Shaping a minibinder against a bacterial cAMP-binding domain

The target was a Bacteroidota cAMP-binding domain, of the kind found in CRP and in regulatory subunits of cAMP-dependent protein kinases: MKNTEETQNSAFEFFKTYINSKVTISDSDFEKIREVGKIKKLRKKQYLLQEGDLWQHYAFVCSGCLRTYTVDEKSAEHIIKFSIENWWAGDREALLNITPSKYNIDALEESILIMIKREDMDNLFIAIPEFLSMINNLINRTYIAAQNRVNDAMTFSTEERYNQFIQKFPDIFNRVPLHMIASYLGVSAERLSRIRSLSAKK

The starting design was a minibinder of 85 residues: SKEEIKKKIKKRFKEKMEDYVKKHGGDLENFGSFFVKQVQKSIKEAKKKGLSQEDIRELISFFMRQYDYTQPELDAARKLAKKKK

Here is the predicted structure of the unmutated complex.
């Protein structure tokens, strides 16, 4: 897909709908956001961010599916996060500290994002306090989710964590290969495949 | 000087975050609105004292880092209070 006027309008309407589901902003305030937002299209397997690069953007997913992952010394990929429609992608630690990212972000399918440069985002926070409030809520929910994920890994069985993943993220479950779900959960793909097979017999 | 003004605003903001943890413990529910209020007050002060747009963006970045540092402290305080009940 190309950055056409039609694609831009559709992406920004999707973003506007998302924002208004979280906070109330005026049409005038949304035009400020549209003025600094840039459409980014990713093909399947295309990188949004490679390890070692600076990350000075906010990225909102209008359509598609991204993963955030690290690669260890044995070339094994360790998935930290998925990002689909209505989610954000990036590396907040690298953004705030102005340091090279330790993560890779790539597209698992054709994806359309709205990118906002850090400086422009800071200006939006000054101009639109409700937009800052929305981002603070996102940060809070992301922190809580990360803490729950650590606790769940210490508390629940592989089967329980898989079933929780299916229930909590049905839109991701059907779009992502099983071995990537296994990586995200920190369990073997073989074990997860067996659990999935047994569940299918019920 | 502008550097002194920035340093004073940053110090005061950090003290406000620390005071919130002391006075309100694990109150994450109201922390977001408290934070935004302090950001707005600090931006108003920065503009009144003649700081540039670039200086104000630097302050916003600092304030966002303080949010990220304070939130885990509030969450830890909330969890500790629940265990003692």
């Amino acid at each position: 897909m190309k950055n056409t006027e039609e694609t831009q309008n559709s992406a920004f309407e999707f973003f506007k709908t998302y924002i208004n589901s979280k906070v109330t902003i005026s049409d005038s305030d949304f035009e400020k956001i549209r003025e600094v937002g840039k459409i980014k299209k990713l093909r399947k397997k295309q990188y949004l961010l490679q390890e070692g690069d600076l990350w000075q953007h906010y990225a909102f997913v209008c359509s598609g599916c991204l993963r955030t992952y690290t690669v260890d010394e044995k070339s094994a990929e360790h998935i930290i996060k998925f990002s689909i429609e209505n989610w954000w992608a990036g590396d907040r630690e690298a953004l705030l500290n102005i340091t090279p990212s330790k993560y890779n972000i790539d597209a698992l399918e054709e994806s359309i994002l709205i990118m906002i440069k850090r400086e422009d985002m800071d200006n939006l926070f000054i101009a639109i306090p409700e937009f800052l409030s929305m981002i603070n809520n996102l940060i809070n929910r992301t922190y809580i989710a990360a803490q729950n994920r650590v606790n769940d890994a210490m508390t629940f069985s592989t089967e329980e964590r898989y079933n929780q993943f299916i229930q909590k993220f049905p839109d991701i479950f059907n779009r992502v290969p099983l071995h990537m779900i296994a990586s995200y959960l920190g369990v073997s793909a073989e074990r997860l495949s067996r659990i999935r097979s047994l569940s299918a017999k019920k | 000087s502008k550097e002194e003004i920035k340093k004073k605003i940053k110090k005061r903001f950090k003290e406000k975050m620390e005071d919130y943890v002391k006075k309100h413990g694990g109150d994450l529910e109201n922390f977001g609105s408290f934070f935004v209020k302090q950001v707005q007050k600090s931006i108003k002060e920065a503009k009144k004292k003649g700081l540039s747009q670039e200086d104000i963006r630097e302050l916003i970045s600092f304030f966002m880092r303080q949010y990220d540092y304070t939130q885990p402290e509030l969450d830890a305080a909330r969890k500790l209070a629940k265990k003692k009940k």

The site lay on helices of the target. Its hydrophobic middle included F125, I126 and L132. On one side were R92, L96, N97, R118, E119, D122 and N123, and on the other N136, N137, I139, N140, Y143 and I144. The binder faced this surface with its second and third helices.

All structures and binding outcomes here were computed, not measured. Each round made substitutions in the template, meaning the best binder design so far.

Round 1 changed D to G at position 75, in the third helix, where the aspartate had rested against target Y143. Predicted affinity decreased, and the starting design remained the template. The variant could not be placed on the target with confidence. Glycine has no side chain to offer the tyrosine ring and tends to loosen helices, and either effect may have contributed.

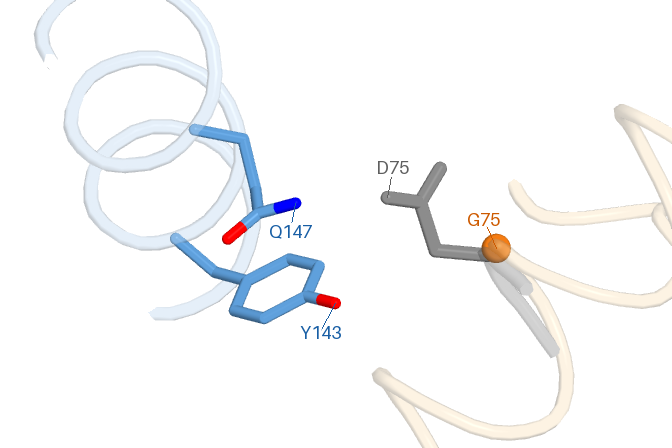
D to G at binder position 75, with the old side chain in gray, the new residue in orange, and target Y143 and Q147 in blue. Only one of the repeated predictions is pictured each time, with dashes for its possible hydrogen bonds; the discussion ignores those that don't recur across predictions.

Round 2 changed I to M at position 60, a third-helix residue that had touched target D122 and I126. Predicted affinity increased greatly, and the variant became the template. M60 kept both partners and also reached target F125 and L132. Nearby, binder F35 gained contact with target L132 and binder M64 with target F125, although binder Q53 lost its hydrogen bond to target N123. The longer, unbranched methionine probably fitted the hydrophobic middle more fully than isoleucine could.

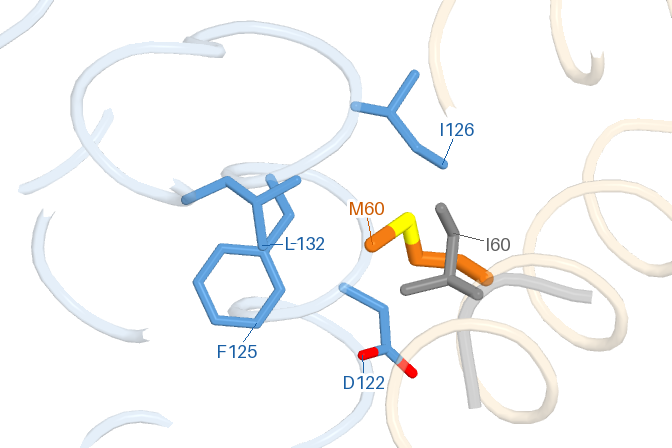
I to M at binder position 60, with target D122, F125, I126 and L132.

In round 3 the substitution was V to D at position 39, in the second helix, where valine had leaned on target L132. It was computed to be strongly unfavorable and was discarded. No reliable bound arrangement emerged. A likely cause was the cost of stripping water from a carboxylate beside a leucine, which can offer it no polar partner.

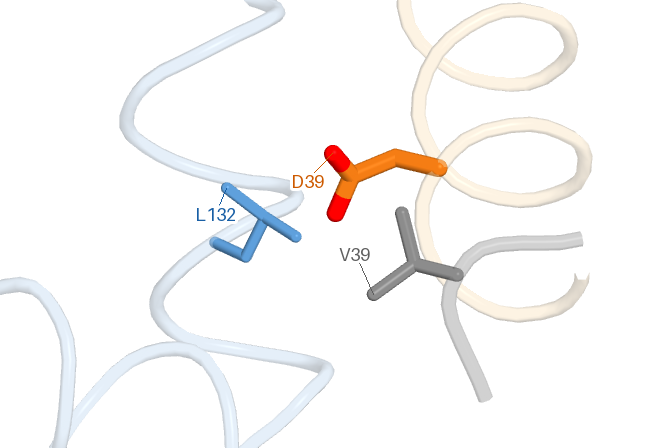
V to D at binder position 39, beside target L132.

Round 4 tried M to Y at position 64, where methionine had contacted target F125 and L132. Predicted affinity was essentially unchanged, so the template kept methionine. The tyrosine lay against target L96, R118, D122 and F125 and hydrogen-bonded to D122. However, it did not reach L132, and binder M60 lost its hold on target F125 and L132. Gains at the edge of the site seem to have been offset by losses in the middle.

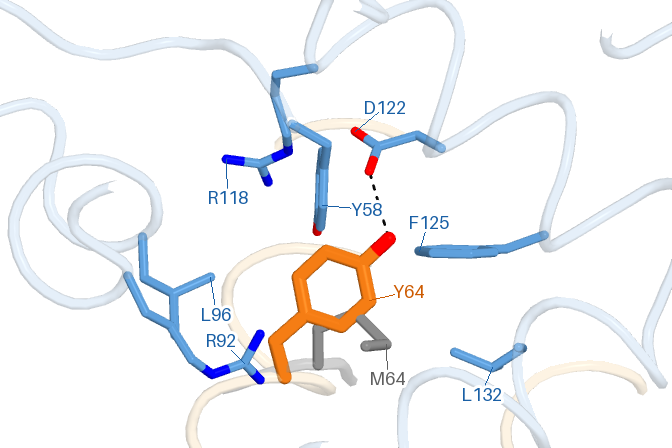
M to Y at binder position 64, with target residues including L96, R118, D122, F125 and L132.

Round 5 combined F to Y at position 35 with D to N at position 68. F35 had touched target L132 and N136, while D68 had lain against target R92 and L96 and formed a salt bridge with R92. The pair was predicted to weaken binding greatly and was dropped. The modelled complex was too uncertain to assign contacts. Removing the charge that paired with R92 could have been costly, as could adding a hydroxyl near L132, but the round did not separate the two.

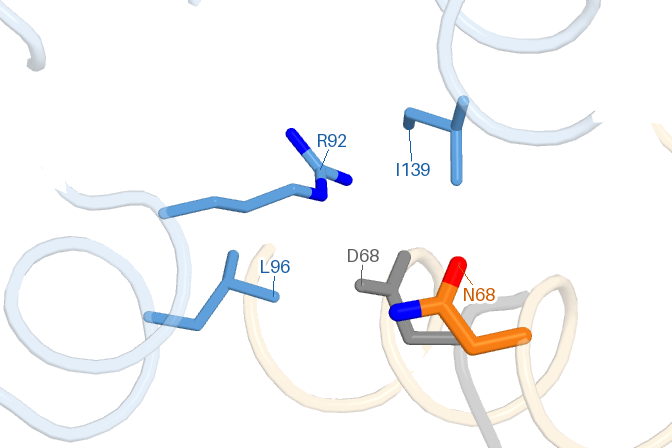
D to N at binder position 68, with target R92, L96 and I139.

Round 6 made the substitution M to I at position 64, again replacing the methionine that met target F125 and L132. The change was computed to be about neutral, and the template stood. Isoleucine retained only the F125 contact. Together with the tyrosine result, this suggested that the position tolerated different hydrophobic shapes, all of which had reached F125.

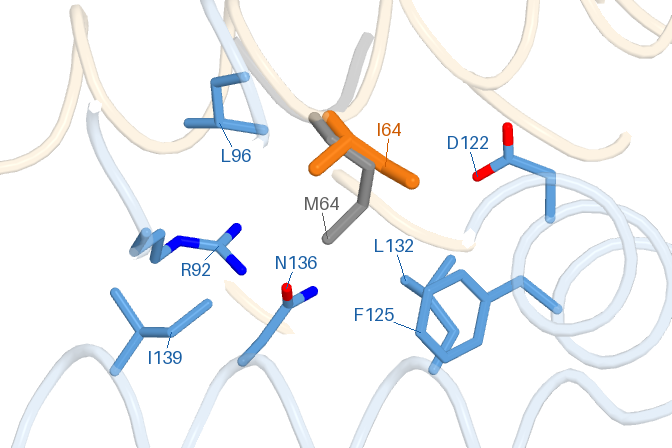
M to I at binder position 64, with target residues including L96, F125 and L132.

In round 7, F to W at position 35 replaced the ring that lay against target L132 and N136. Predicted affinity decreased, so phenylalanine stayed. Tryptophan touched the same residues, but binder M64 lost contact with target L132, and binder Y67 lost its hydrogen bond to the backbone of target N136. The larger ring apparently held its place at its neighbors' expense.

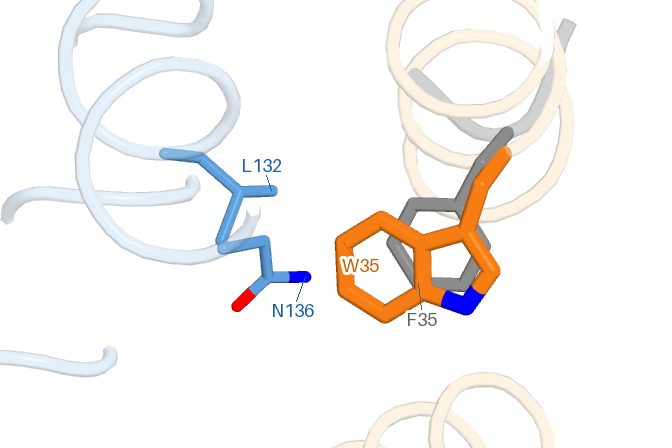
F to W at binder position 35, with target L132 and N136.

Round 8 changed G to N at position 32, a second-helix residue with no steady contact on the target. This was predicted to strengthen binding greatly, and N32 joined M60 in the template. The asparagine only grazed target N136 and N137, too little to explain so large an effect. Replacing glycine may have steadied the helix, and an amide suited the neighboring asparagines, but both explanations were inferences.

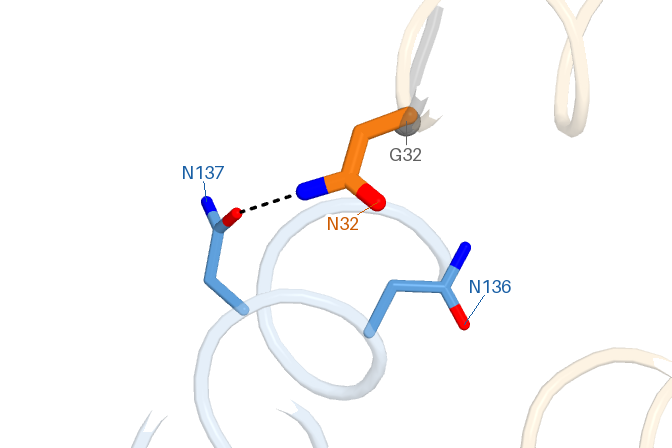
G to N at binder position 32, near target N136 and N137.

Round 9 paired V to E at position 36 with Y to R at position 67. V36 had touched target L132, and Y67 had rested on target N136 and I139 while hydrogen-bonding to the N136 backbone. Predicted affinity hardly moved, and neither substitution was kept. E36 contacted target L132 and S133, R67 preserved the backbone bond and the I139 contact, and both made new hydrogen bonds to N136. Binder N32 also settled against N136. Meanwhile, binder F35 and V39 lost target L132, and binder Q71 fitted less closely against target N140. Added polar contacts plausibly balanced the lost packing.

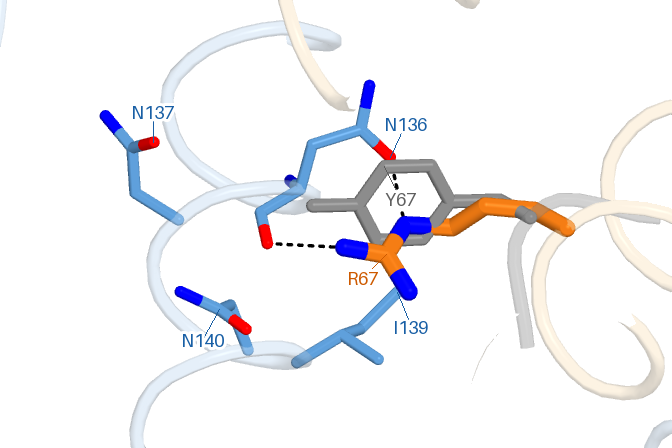
Y to R at binder position 67, with target N136, N137, I139 and N140.

Round 10 tested Y to K at position 69, whose tyrosine had hydrogen-bonded to target N97. The computed effect on binding was negligible, and tyrosine was retained. Lysine made no lasting contact with the target, so the bond to N97 appeared dispensable in this template, or else lysine compensated in a way the contacts did not show.

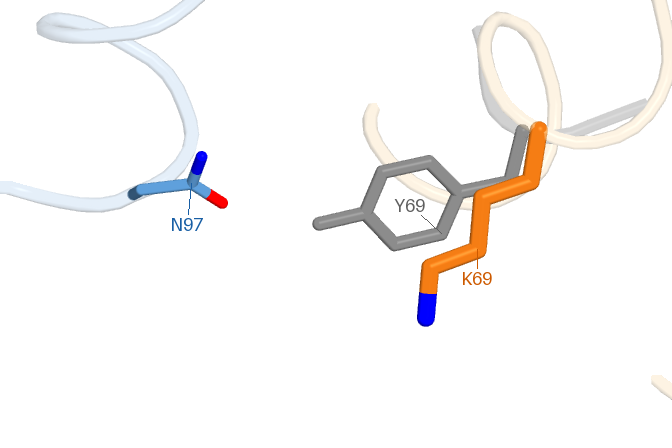
Y to K at binder position 69, near target N97.

Round 11 brought together V to I at position 36 and R to V at position 57. V36 had contacted target L132, and R57 had lain along target E119 and D122. The pair was computed to be favorable, and both substitutions entered the template. I36 touched target L132 and S133, while V57 touched only E119. Binder Q53 regained its hydrogen bond to target N123, and binder V39 lost contact with L132. Isoleucine may have covered the surface better, or the smaller residue at 57 may have let the third helix settle, but neither substitution was tested alone.

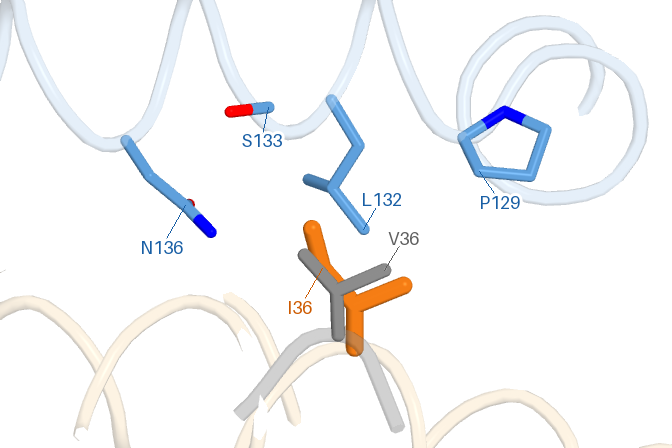
V to I at binder position 36, with target P129, L132, S133 and N136.

Round 12 changed Q to S at position 71. The glutamine had stretched across target I139, N140 and Y143 and hydrogen-bonded to N140. Predicted affinity decreased sharply, and the template was left as it was. Serine kept the hydrogen bond but none of the packing. Contacts shifted along the helix: binder Y67, E73 and L74 gained interactions with target N140, I144 and Y143, respectively, while binder D68, Y69 and P72 lost interactions with target R92, N97 and Y143. Glutamine's length probably mattered, since the hydrogen bond alone had not sufficed.

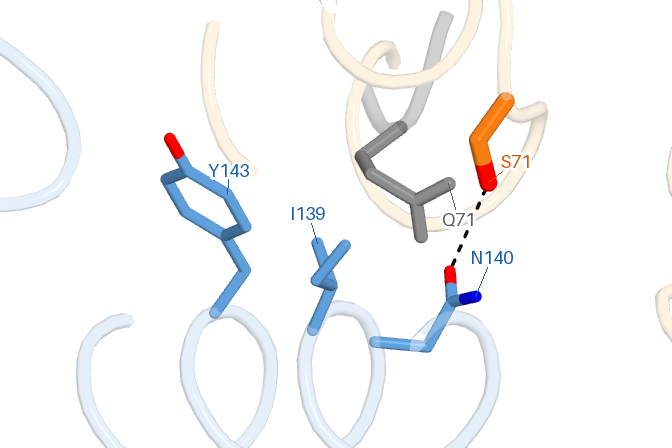
Q to S at binder position 71, with target I139, N140 and Y143.

In round 13 the substitution was R to W at position 78, where arginine had only brushed target I144. It was predicted to weaken binding and was not carried forward. Tryptophan found no stable partner on the target. Losing so faint a contact hardly explained the result, though a bulky aromatic group may have suited this peripheral position less than a flexible, charged one.

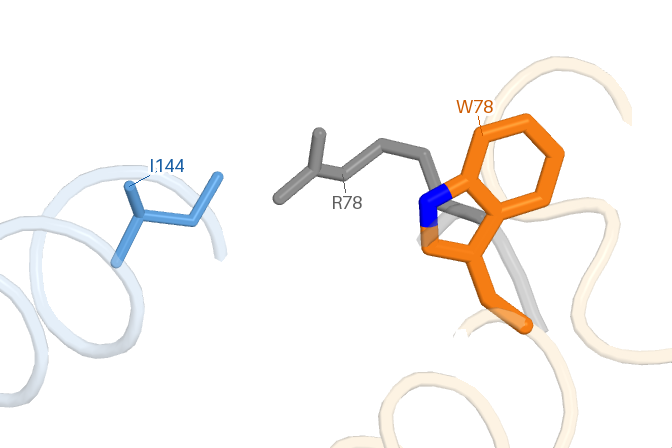
R to W at binder position 78, near target I144.

Round 14 combined Q to D at position 71 with D to L at position 75. Q71 had engaged target I139, N140 and Y143, and D75 had also touched Y143. The combination was computed to be strongly unfavorable and was set aside. D71 scarcely reached N140, and L75 had no steady target contact. Binder R65 gained a hydrogen bond to target N97 and was no longer close to the like charge of target R118, evidently without making up the loss. The result fitted a need for length at position 71, although the leucine could have shared responsibility.

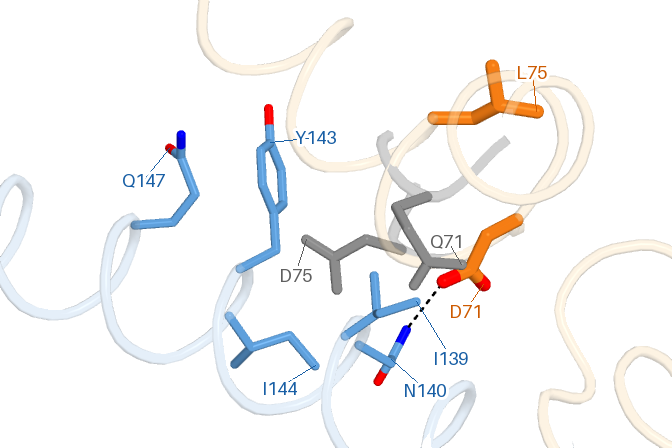
Q to D at binder position 71 and D to L at position 75, with target I139, N140, Y143, I144 and Q147.

Round 15 tried Y to H at position 69, replacing the hydrogen-bond partner of target N97. Predicted affinity decreased, and tyrosine stayed. Histidine made no persistent contact with the target. Because lysine had lost the same bond without penalty in an earlier template, that loss was an incomplete explanation. Histidine's lower helix propensity, or the changed template, might have accounted for the difference.

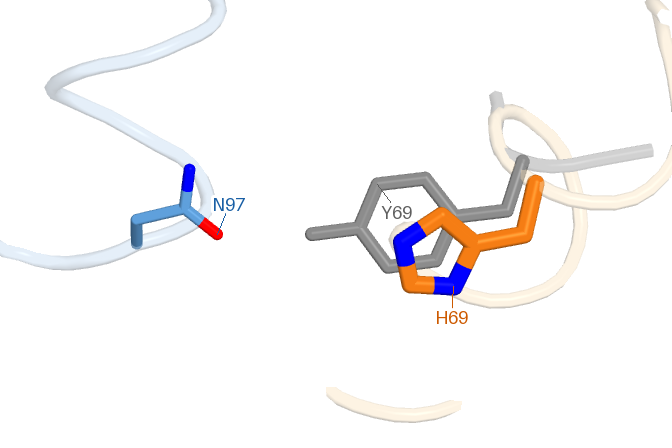
Y to H at binder position 69, near target N97.

Round 16 joined F to Y at position 35 with R to K at position 78. F35 had sat against target L132 and N136, and R78 had lightly touched target I144. Together the substitutions were predicted to weaken binding, so neither was adopted. Y35 kept N136 but lost L132, and K78 had no steady partner. Binder I56 gained contact with target I126, while binder L28 lost target N140. A more polar ring may have suited L132 poorly, in line with round 5, but tyrosine was never tested alone at this position.

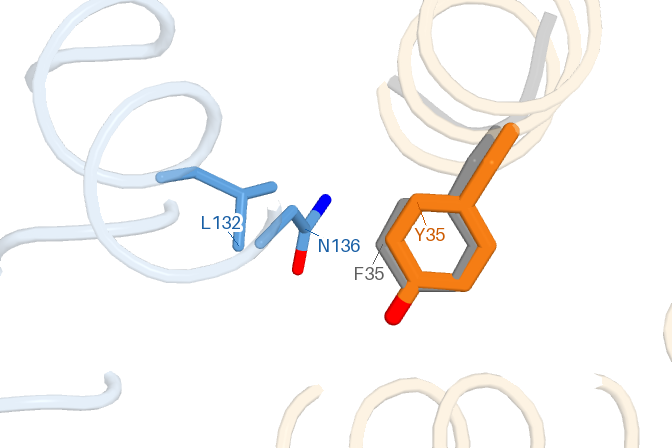
F to Y at binder position 35, with target L132 and N136.

Round 17 paired Y to Q at position 69 with R to H at position 78, replacing the residues that had bonded to target N97 and skimmed target I144. This was computed to be unfavorable, and the template was retained. Neither new side chain engaged the target steadily. Binder L28 also lost contact with target N140, and binder R65 lost its packing against target L96. These distant losses hinted at a shift in how the binder sat, which could not be assigned to either substitution.

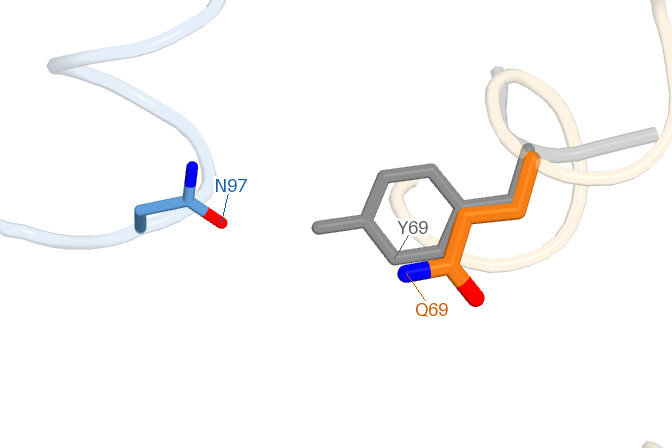
Y to Q at binder position 69, near target N97.

The best design overall was the template from round 11, carrying G to N at position 32, V to I at position 36, R to V at position 57 and I to M at position 60. Its interface was modelled with confidence, and its predicted affinity had increased greatly over the start. Its sequence was: SKEEIKKKIKKRFKEKMEDYVKKHGGDLENFNSFFIKQVQKSIKEAKKKGLSQEDIVELMSFFMRQYDYTQPELDAARKLAKKKK

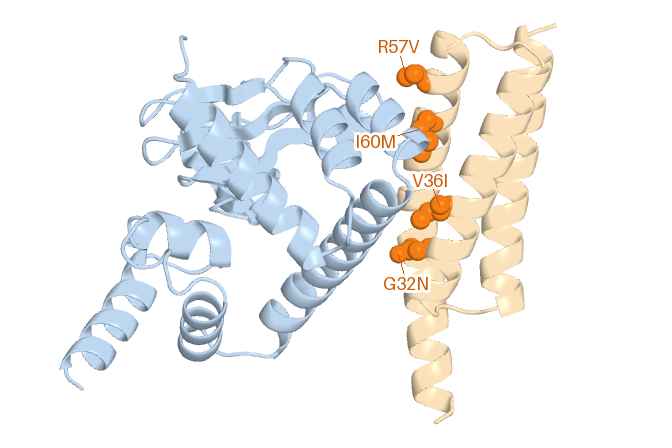
The final complex, with the target in pale blue, the binder in pale orange, and side chains that differ from the start as orange spheres.

The predictions favored a binder that covered target F125, I126 and L132 with well-fitted hydrophobic side chains. Flexible methionine at position 60 was the clearest case, supported by phenylalanine at 35, isoleucine at 43 and a more tolerant position 64, where methionine, isoleucine and tyrosine performed alike. Isoleucine at 36 and valine at 57 were favored as a pair.

Around that core, the predictions favored polar residues able to reach their partners. Asparagine at 32 hydrogen-bonded to target N137 in the final model, and glutamine at 71 spanned target I139, N140 and Y143. The best design also kept binder Y67 bonded to the backbone of target N136, binder D68 paired with target R92, and binder D75 against target Y143, although the separate contributions of Y67 and D68 were not isolated.

The predictions argued against aspartate at 39 beside target L132, short side chains at 71, a ring larger than phenylalanine at 35, glycine at 75, histidine at 69 and tryptophan at 78. Extra hydrogen bonds brought no computed gain in the rounds where they came with lost packing on target L132.